The starting design is an 87-residue minibinder that lays one edge of its β-sheet alongside a strand of its target, a zinc finger Ogr/Delta-type domain-containing protein from Ralstonia. Every structure and every effect on binding described here is computed by a predictive model, not measured.

Target sequence: MLMTCPHCKGRLKIRTSREVTLLTREAYLQCEDVHCAYTCVAIISQVRTIAPSMKPNPLAYLPVSTKRPAAEDTRQLDLLGGK

Starting binder sequence: SHVTKKVIYVGKNVMIEVMADDDGNVVVMIGHGPLETPEPYEERIRGLRLALRYLKEADLSNEGLVAILERMIRENEEKLEKVKAAQ

Backbone model:
Amino acid sequence: MLMTCPHCKGRLKIRTSREVTLLTREAYLQCEDVHCAYTCVAIISQVRTIAPSMKPNPLAYLPVSTKRPAAEDTRQLDLLGGK
Amino acid sequence: SHVTKKVIYVGKNVMIEVMADDDGNVVVMIGHGPLETPEPYEERIRGLRLALRYLKEADLSNEGLVAILERMIRENEEKLEKVKAAQ
């Protein structure tokens, strides 16, 4: 994922980072344009599985994405009972 | 992969944004100015609470991410009290 500076649209570079959990990293970002010099903290996480691993680790489990075309089309409750 | 960026909070001293992609990745970006008065802390706390609400409503969260953001809120509340006492 490309992280862009909201002030100058330049690239935000990772200065330092650390793993906080198996799924989450905390990073300190700085804009590469020295005349902008914007800095921020980023909390970077995976929140959904798109395709399950063929070598699953139960400590890294995430629910599969629930985005479905039918739900987007109609705003109706999913015929699968919303489960 | 497509990236969606949502601006959660923009204040005098703080900006908070959420980025999400089609691959199940979420980034919460928290930018701020100098932290010498109470207002930046108050804005961070407010913005982080709004980010948590958005993440939960948009189905872009997990227990670990929520816990980290809640911890950040508590840490900023503690720092806010110290800065107020030093004024």
């Amino acid at each position: 994922m490309l992280m862009t500076c909201p002030h100058c649209k330049g690239r935000l570079k990772i200065r330092t980072s650390r793993e906080v959990t198996l799924l989450t990293r905390e990073a300190y970002l700085q804009c590469e344009d020295v005349h902008c010099a914007y800095t921020c903290v980023a909390i970077i996480s995976q929140v959904r599985t798109i395709a399950p691993s063929m070598k699953p680790n139960p400590l890294a489990y995430l629910p599969v994405s629930t985005k479905r075309p039918a739900a987007e089309d109609t705003r109706q409750l999913d015929l699968l009972g919303g489960k | 992969s497509h990236v969606t960026k949502k601006v959660i909070y923009v204040g005098k001293n703080v900006m908070i944004e959420v980025m999400a992609d089609d691959d199940g990745n979420v980034v919460v970006m928290i930018g701020h100015g100098p932290l010498e008065t109470p207002e930046p802390y108050e804005e961070r706390i407010r913005g982080l609470r709004l980010a948590l609400r958005y993440l939960k409503e948009a189905d872009l969260s997990n227990e670990g991410l929520v816990a980290i953001l809640e911890r950040m809120i508590r840490e900023n509340e503690e720092k806010l009290e110290k800065v107020k006492a030093a004024q």

The binder's third strand forms the seam, with Gly24, Val26, Val28 and Ile30 making backbone hydrogen bonds to target Val47, Ser45, Ile43 and Val41, respectively. On one side, the binder's sheet meets target Met1, Met3 and Pro6. On the other, its second helix covers the area around target Ile43. From a loop, binder Asp59 forms a salt bridge with target Arg48, and binder Asn62 hydrogen bonds to target Ser45 and Gln46.

What happens on changing glutamate 17 to asparagine, in the binder's second strand? The modelled interaction gets weaker. Both side chains only graze target Pro6, so the contacts do not explain why the shorter, neutral one fares worse. Glu17 stays.

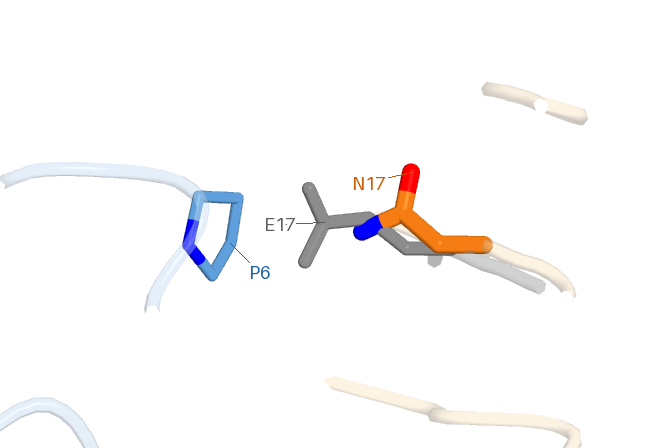
Glutamate 17 to asparagine near target Pro6, with the old side chain in gray, the new one in orange and target residues in blue. These views use one predicted model apiece and draw its polar contacts as dashes; the text follows the consensus of the predictions, so the two can differ.

What about aspartate 23 to glutamate in a binder loop, together with isoleucine 30 to aspartate in the third strand? The pair is predicted to impair binding and is dropped. Glu23 brushes target Arg48 and Ile50 as the aspartate does, adding a faint contact with Gln46, while Asp30 keeps the backbone bond to target Val41. Aspartate is a poor strand former and may unsettle the seam, but the two substitutions cannot be separated here.

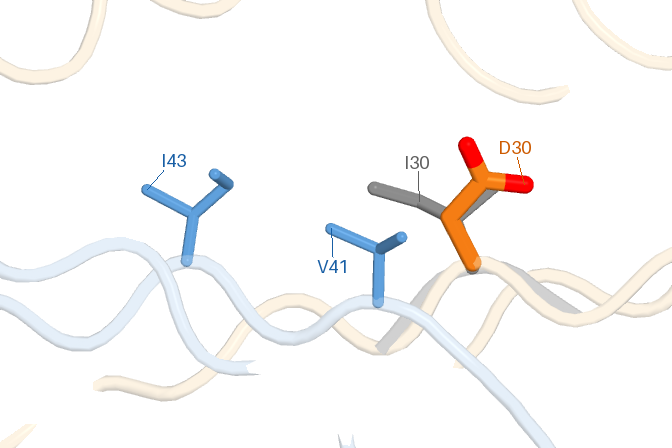
Isoleucine 30 to aspartate, with target Val41 and Ile43.

How does the binder respond to two loop substitutions, aspartate 22 to glutamate and aspartate 59 to glycine? Its modelled interaction becomes much weaker, and it can no longer be placed reliably on the target. In the starting design, which is kept, Asp22 hardly reaches target Ile50, whereas Asp59 pairs with target Arg48. Losing that charge and loosening the loop with glycine is a plausible cause, though Glu22 may contribute.

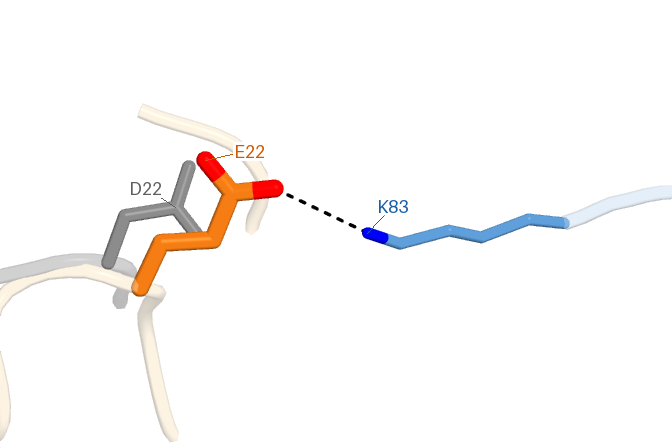
Aspartate 22 to glutamate, shown with target Lys83.

What comes of changing leucine 65 to phenylalanine, in the binder's second helix? The modelled interaction gets stronger. Leu65 rests against target Ile43 and Ser45, while Phe65 lies over Ser45 and Val47. Meanwhile, binder Leu69 takes over a contact with target Ile43 from binder Ile68. The larger ring seems to spread the helix's nonpolar cover further along the target strand. This becomes the best design so far.

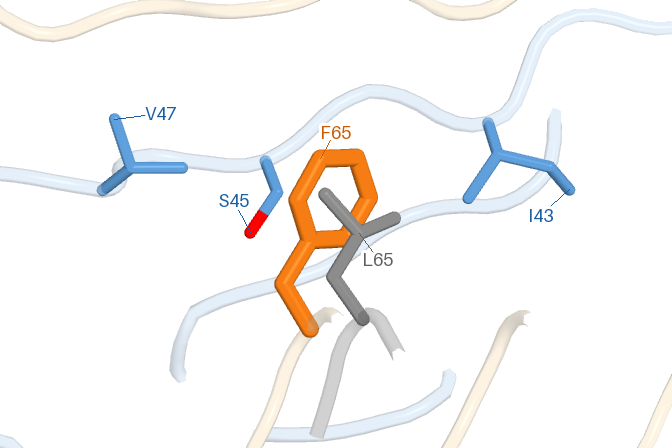
Leucine 65 to phenylalanine, beside target Ile43, Ser45 and Val47.

With Phe65 in place, what is the effect of methionine 19 to glutamate in the binder's second strand, plus isoleucine 68 to valine in its second helix? Together they are predicted to impair binding severely, leaving the binder's position uncertain, and neither is kept. Beforehand, Met19 nestles against target Met1 and Met3, and Ile68 against target Val20 and Thr24. A charge among methionines is probably costly, although the shorter helix side chain could also matter.

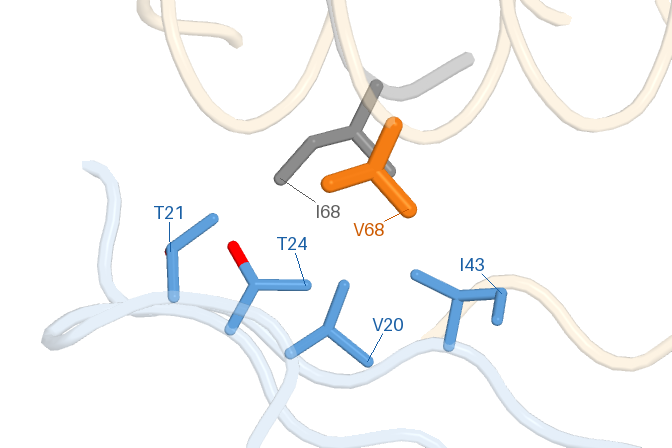
Isoleucine 68 to valine, with target Val20, Thr21, Thr24 and Ile43.

How does valine 26 to histidine, in the binder's third strand, fare? The modelled interaction is far weaker, with no dependable arrangement of the complex. Val26 both bonds to the backbone of target Ser45 and presses against target Val47. A compact, β-branched side chain suits that double job, and a larger, polar ring presumably fits poorly. The valine remains.

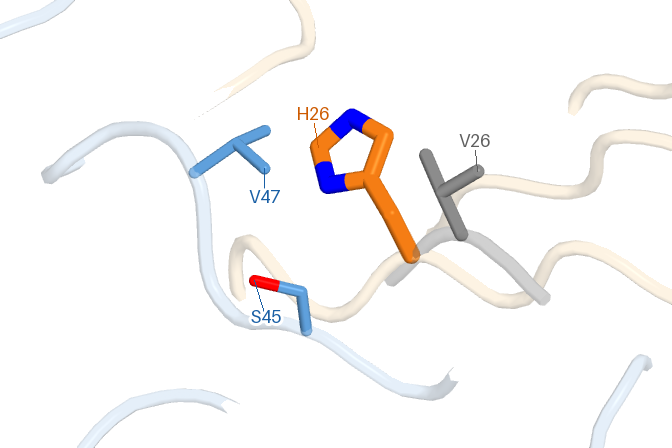
Valine 26 to histidine, next to target Ser45 and Val47.

And methionine 72 to glutamine, further along the binder's second helix? Predicted binding is essentially unchanged. Glutamine leans on target Ile43 as methionine does, suggesting that this spot accepts a polar side chain of similar length. A backbone hydrogen bond between binder Asp59 and target Arg48 disappears without evident cost. The best design so far keeps Met72.

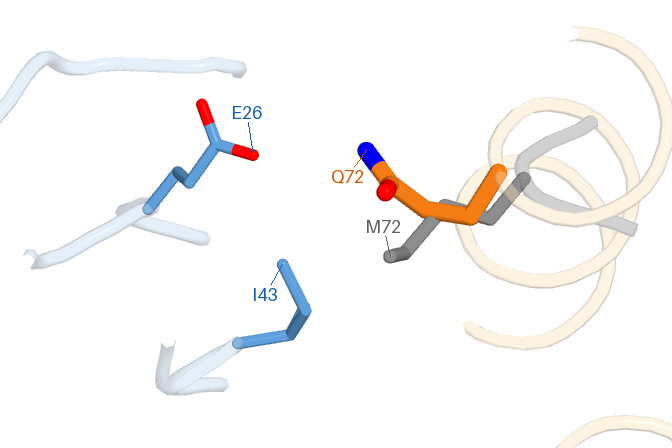
Methionine 72 to glutamine, with target Glu26 and Ile43.

What follows from leucine 60 to tyrosine, in the loop before the binder's second helix? This is predicted to impair binding greatly, and no trustworthy complex emerges. Leu60 only skims target Val47, so its direct contact does little to explain the result. Perhaps tyrosine crowds the loop that also carries Asp59 and Asn62. The substitution is set aside.

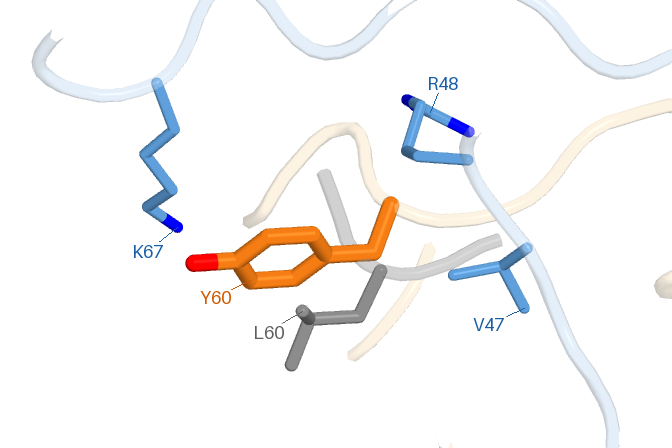
Leucine 60 to tyrosine, laid onto the earlier design's pose, with target Val47, Arg48 and Lys67.

What does valine 28 to threonine do in the middle of the binder's third strand? It makes the modelled interaction much weaker and the docking unreliable, so Val28 stays. That valine pairs with the backbone of target Ile43. Threonine has nearly the same shape but replaces a methyl group with a hydroxyl, which suggests that the position needs to be nonpolar, whether for the interface or for the binder's own core.

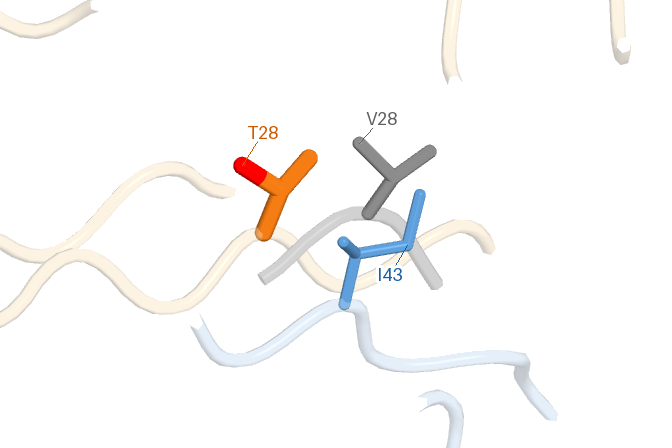
Valine 28 to threonine, beside target Ile43.

Suppose the binder's second helix takes phenylalanine 65 to leucine along with valine 66 to isoleucine? The modelled interaction weakens, and the pair is not adopted. Leu65 returns to target Ile43 and Ser45, giving up Val47, and binder Ile68 again replaces Leu69 against target Ile43. Hydrogen bonds from binder Lys5 to target Thr4 and from binder Ser61 to target Arg48 also go. Position 66 has no lasting target contact in either form, so removing the ring is the likelier cause.

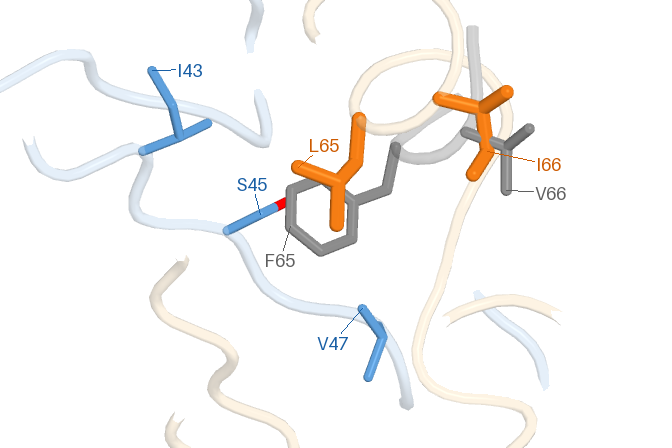
Phenylalanine 65 to leucine and valine 66 to isoleucine, with target Ile43, Ser45 and Val47.

How do valine 3 to arginine and isoleucine 30 to methionine, in the binder's first and third strands, work out? They are predicted to impair binding heavily, and both are discarded. Arg3 loses the valine's contact with target Met1. Met30 preserves the backbone bond to target Val41, and binder Met29 gains a contact with target Ala42, but binder Lys5 and Asp59 lose hydrogen bonds to target Thr4 and Arg48. Both substitutions remove β-branched strand residues, and either could be responsible.

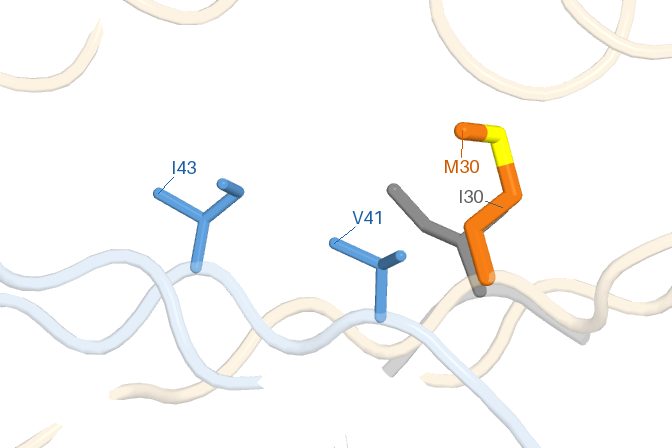
Isoleucine 30 to methionine, with target Val41 and Ile43.

What if valine 66 to isoleucine comes with isoleucine 68 to threonine, both in the binder's second helix? This combination is predicted to improve binding. Ile66 still makes no consistent contact with the target. Thr68 keeps target Thr24 and exchanges Val20 for Ile43, while binder Ser61 loses its backbone bond to target Arg48. A smaller residue at 68 may let the helix settle differently, or Ile66 may adjust the binder's internal packing. Both join Phe65 in the best design so far.

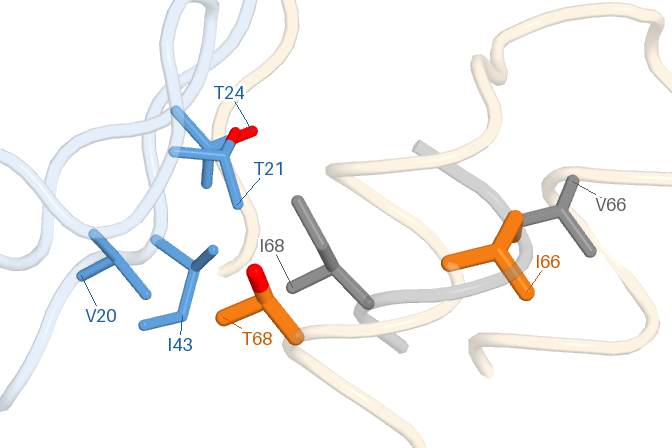
Isoleucine 68 to threonine and valine 66 to isoleucine, with target Val20, Thr21, Thr24 and Ile43.

How does leucine 60 to tyrosine behave in the binder loop beside this altered helix? Once again the modelled interaction is much weaker, and the binder finds no convincing placement. The leucine's contact with target Val47 is still marginal. The same result in two backgrounds suggests a local need for leucine's size or shape, and Leu60 is retained.

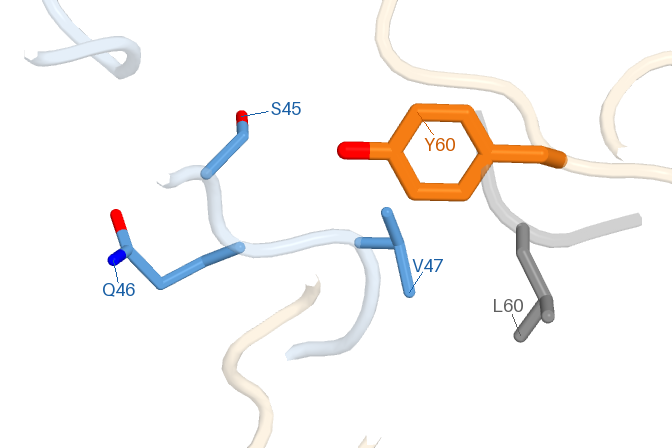
Leucine 60 to tyrosine, laid onto the earlier design's pose, with target Ser45, Gln46 and Val47.

What is the result of glutamate 17 to tryptophan, in the binder's second strand? The modelled interaction grows stronger. Where glutamate only brushes target Pro6, tryptophan sits against it. Aromatic rings pair well with proline, and the indole offers a broad surface that both glutamate and asparagine lack, which may explain the gain. Nearby, binder Val3 meets target Met1, and binder Met29 replaces Val27 against target Met3. Binder Asp23 also gains a salt bridge to target Arg68. Trp17 is carried forward.

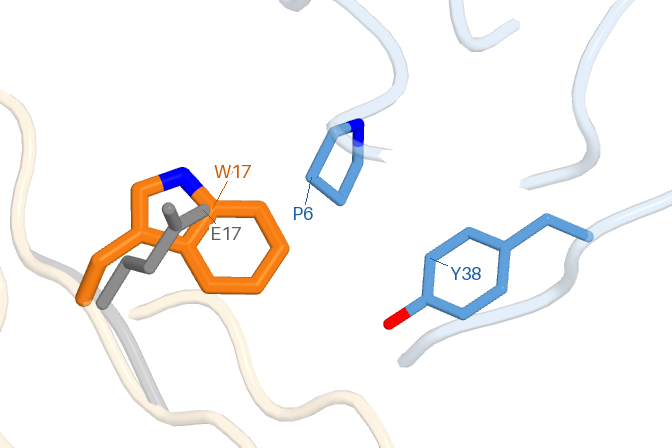
Glutamate 17 to tryptophan, with target Pro6 and Tyr38.

Where does valine 27 to alanine, in the binder's third strand, lead? Predicted binding stays about level. Val27 touches target Met1, Ala42 and Ile44, whereas alanine reaches only Ile44, and the salt bridge from binder Asp23 to target Arg68 is lost. Binder Asn25 picks up a contact with target Met1, perhaps compensating. The best design so far keeps its valine.

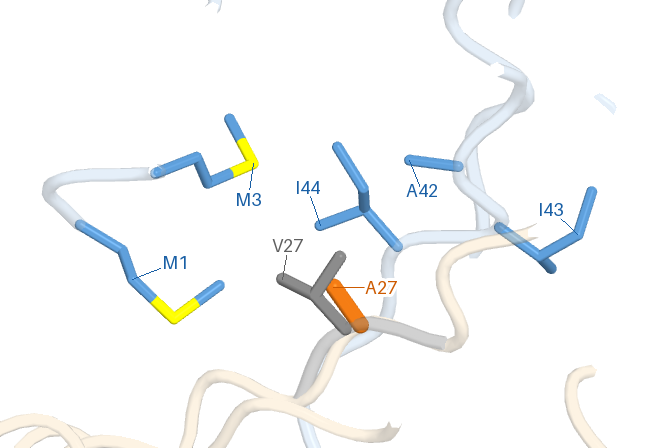
Valine 27 to alanine, among target Met1, Met3, Ala42, Ile43 and Ile44.

And if histidine 2 to lysine, near the binder's N-terminus, accompanies valine 27 to alanine? The modelled interaction is again about the same, and neither substitution is adopted. Position 2 has no persistent target contact with either side chain. Ala27 and Asn25 behave as before, the Asp23 salt bridge again disappears, and binder Met19 also lets go of target Met1. These contacts appear to be dispensable in this setting.

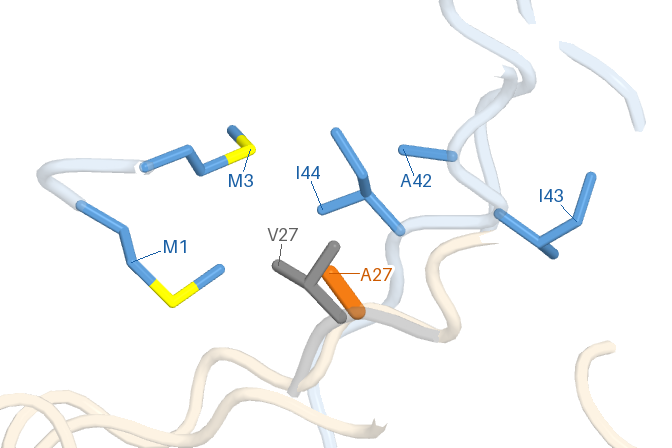
Valine 27 to alanine in the paired design, with target Met1, Met3, Ala42, Ile43 and Ile44.

The best design overall combines glutamate 17 to tryptophan, leucine 65 to phenylalanine, valine 66 to isoleucine and isoleucine 68 to threonine. Its modelled interaction is much stronger than that of the starting design, and its interface is predicted with confidence.

Final binder sequence: SHVTKKVIYVGKNVMIWVMADDDGNVVVMIGHGPLETPEPYEERIRGLRLALRYLKEADLSNEGFIATLERMIRENEEKLEKVKAAQ

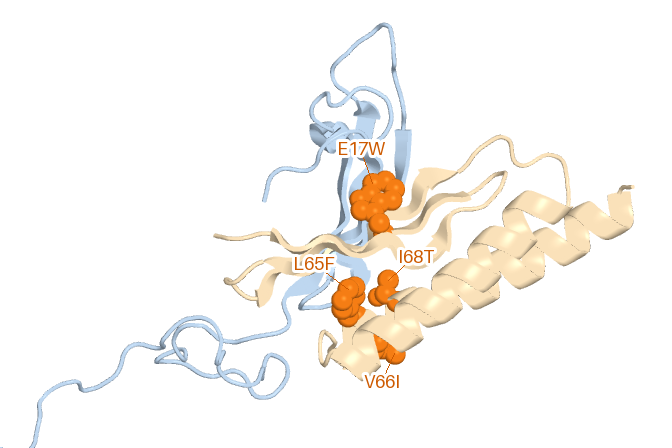
The whole final complex, with the target in pale blue, the binder in pale orange and the side chains that differ from the start as orange spheres.

For this target, the predictions favor a binder strand paired with the target backbone from Val41 to Val47, with nonpolar cover on both sides. Along that binder strand, they favor valine at 26 and 28, and probably isoleucine at 30, whose replacements appear only alongside other substitutions. Aromatic residues suit the flanks: binder Trp17 against target Pro6, and binder Phe65 across target Ile43, Ser45 and Val47. In the binder's helix, Ile66 and Thr68 are favored as a pair, while Gln72 there and Ala27 and Lys2 elsewhere are merely tolerated.

The predictions argue against histidine at binder position 26, threonine at 28, asparagine at 17 and tyrosine at 60. With less certainty, because the evidence comes from paired substitutions, they also favor keeping binder Asp59 opposite target Arg48, and keeping charges out of binder positions 3 and 19, where nonpolar side chains meet the target's N-terminal methionines.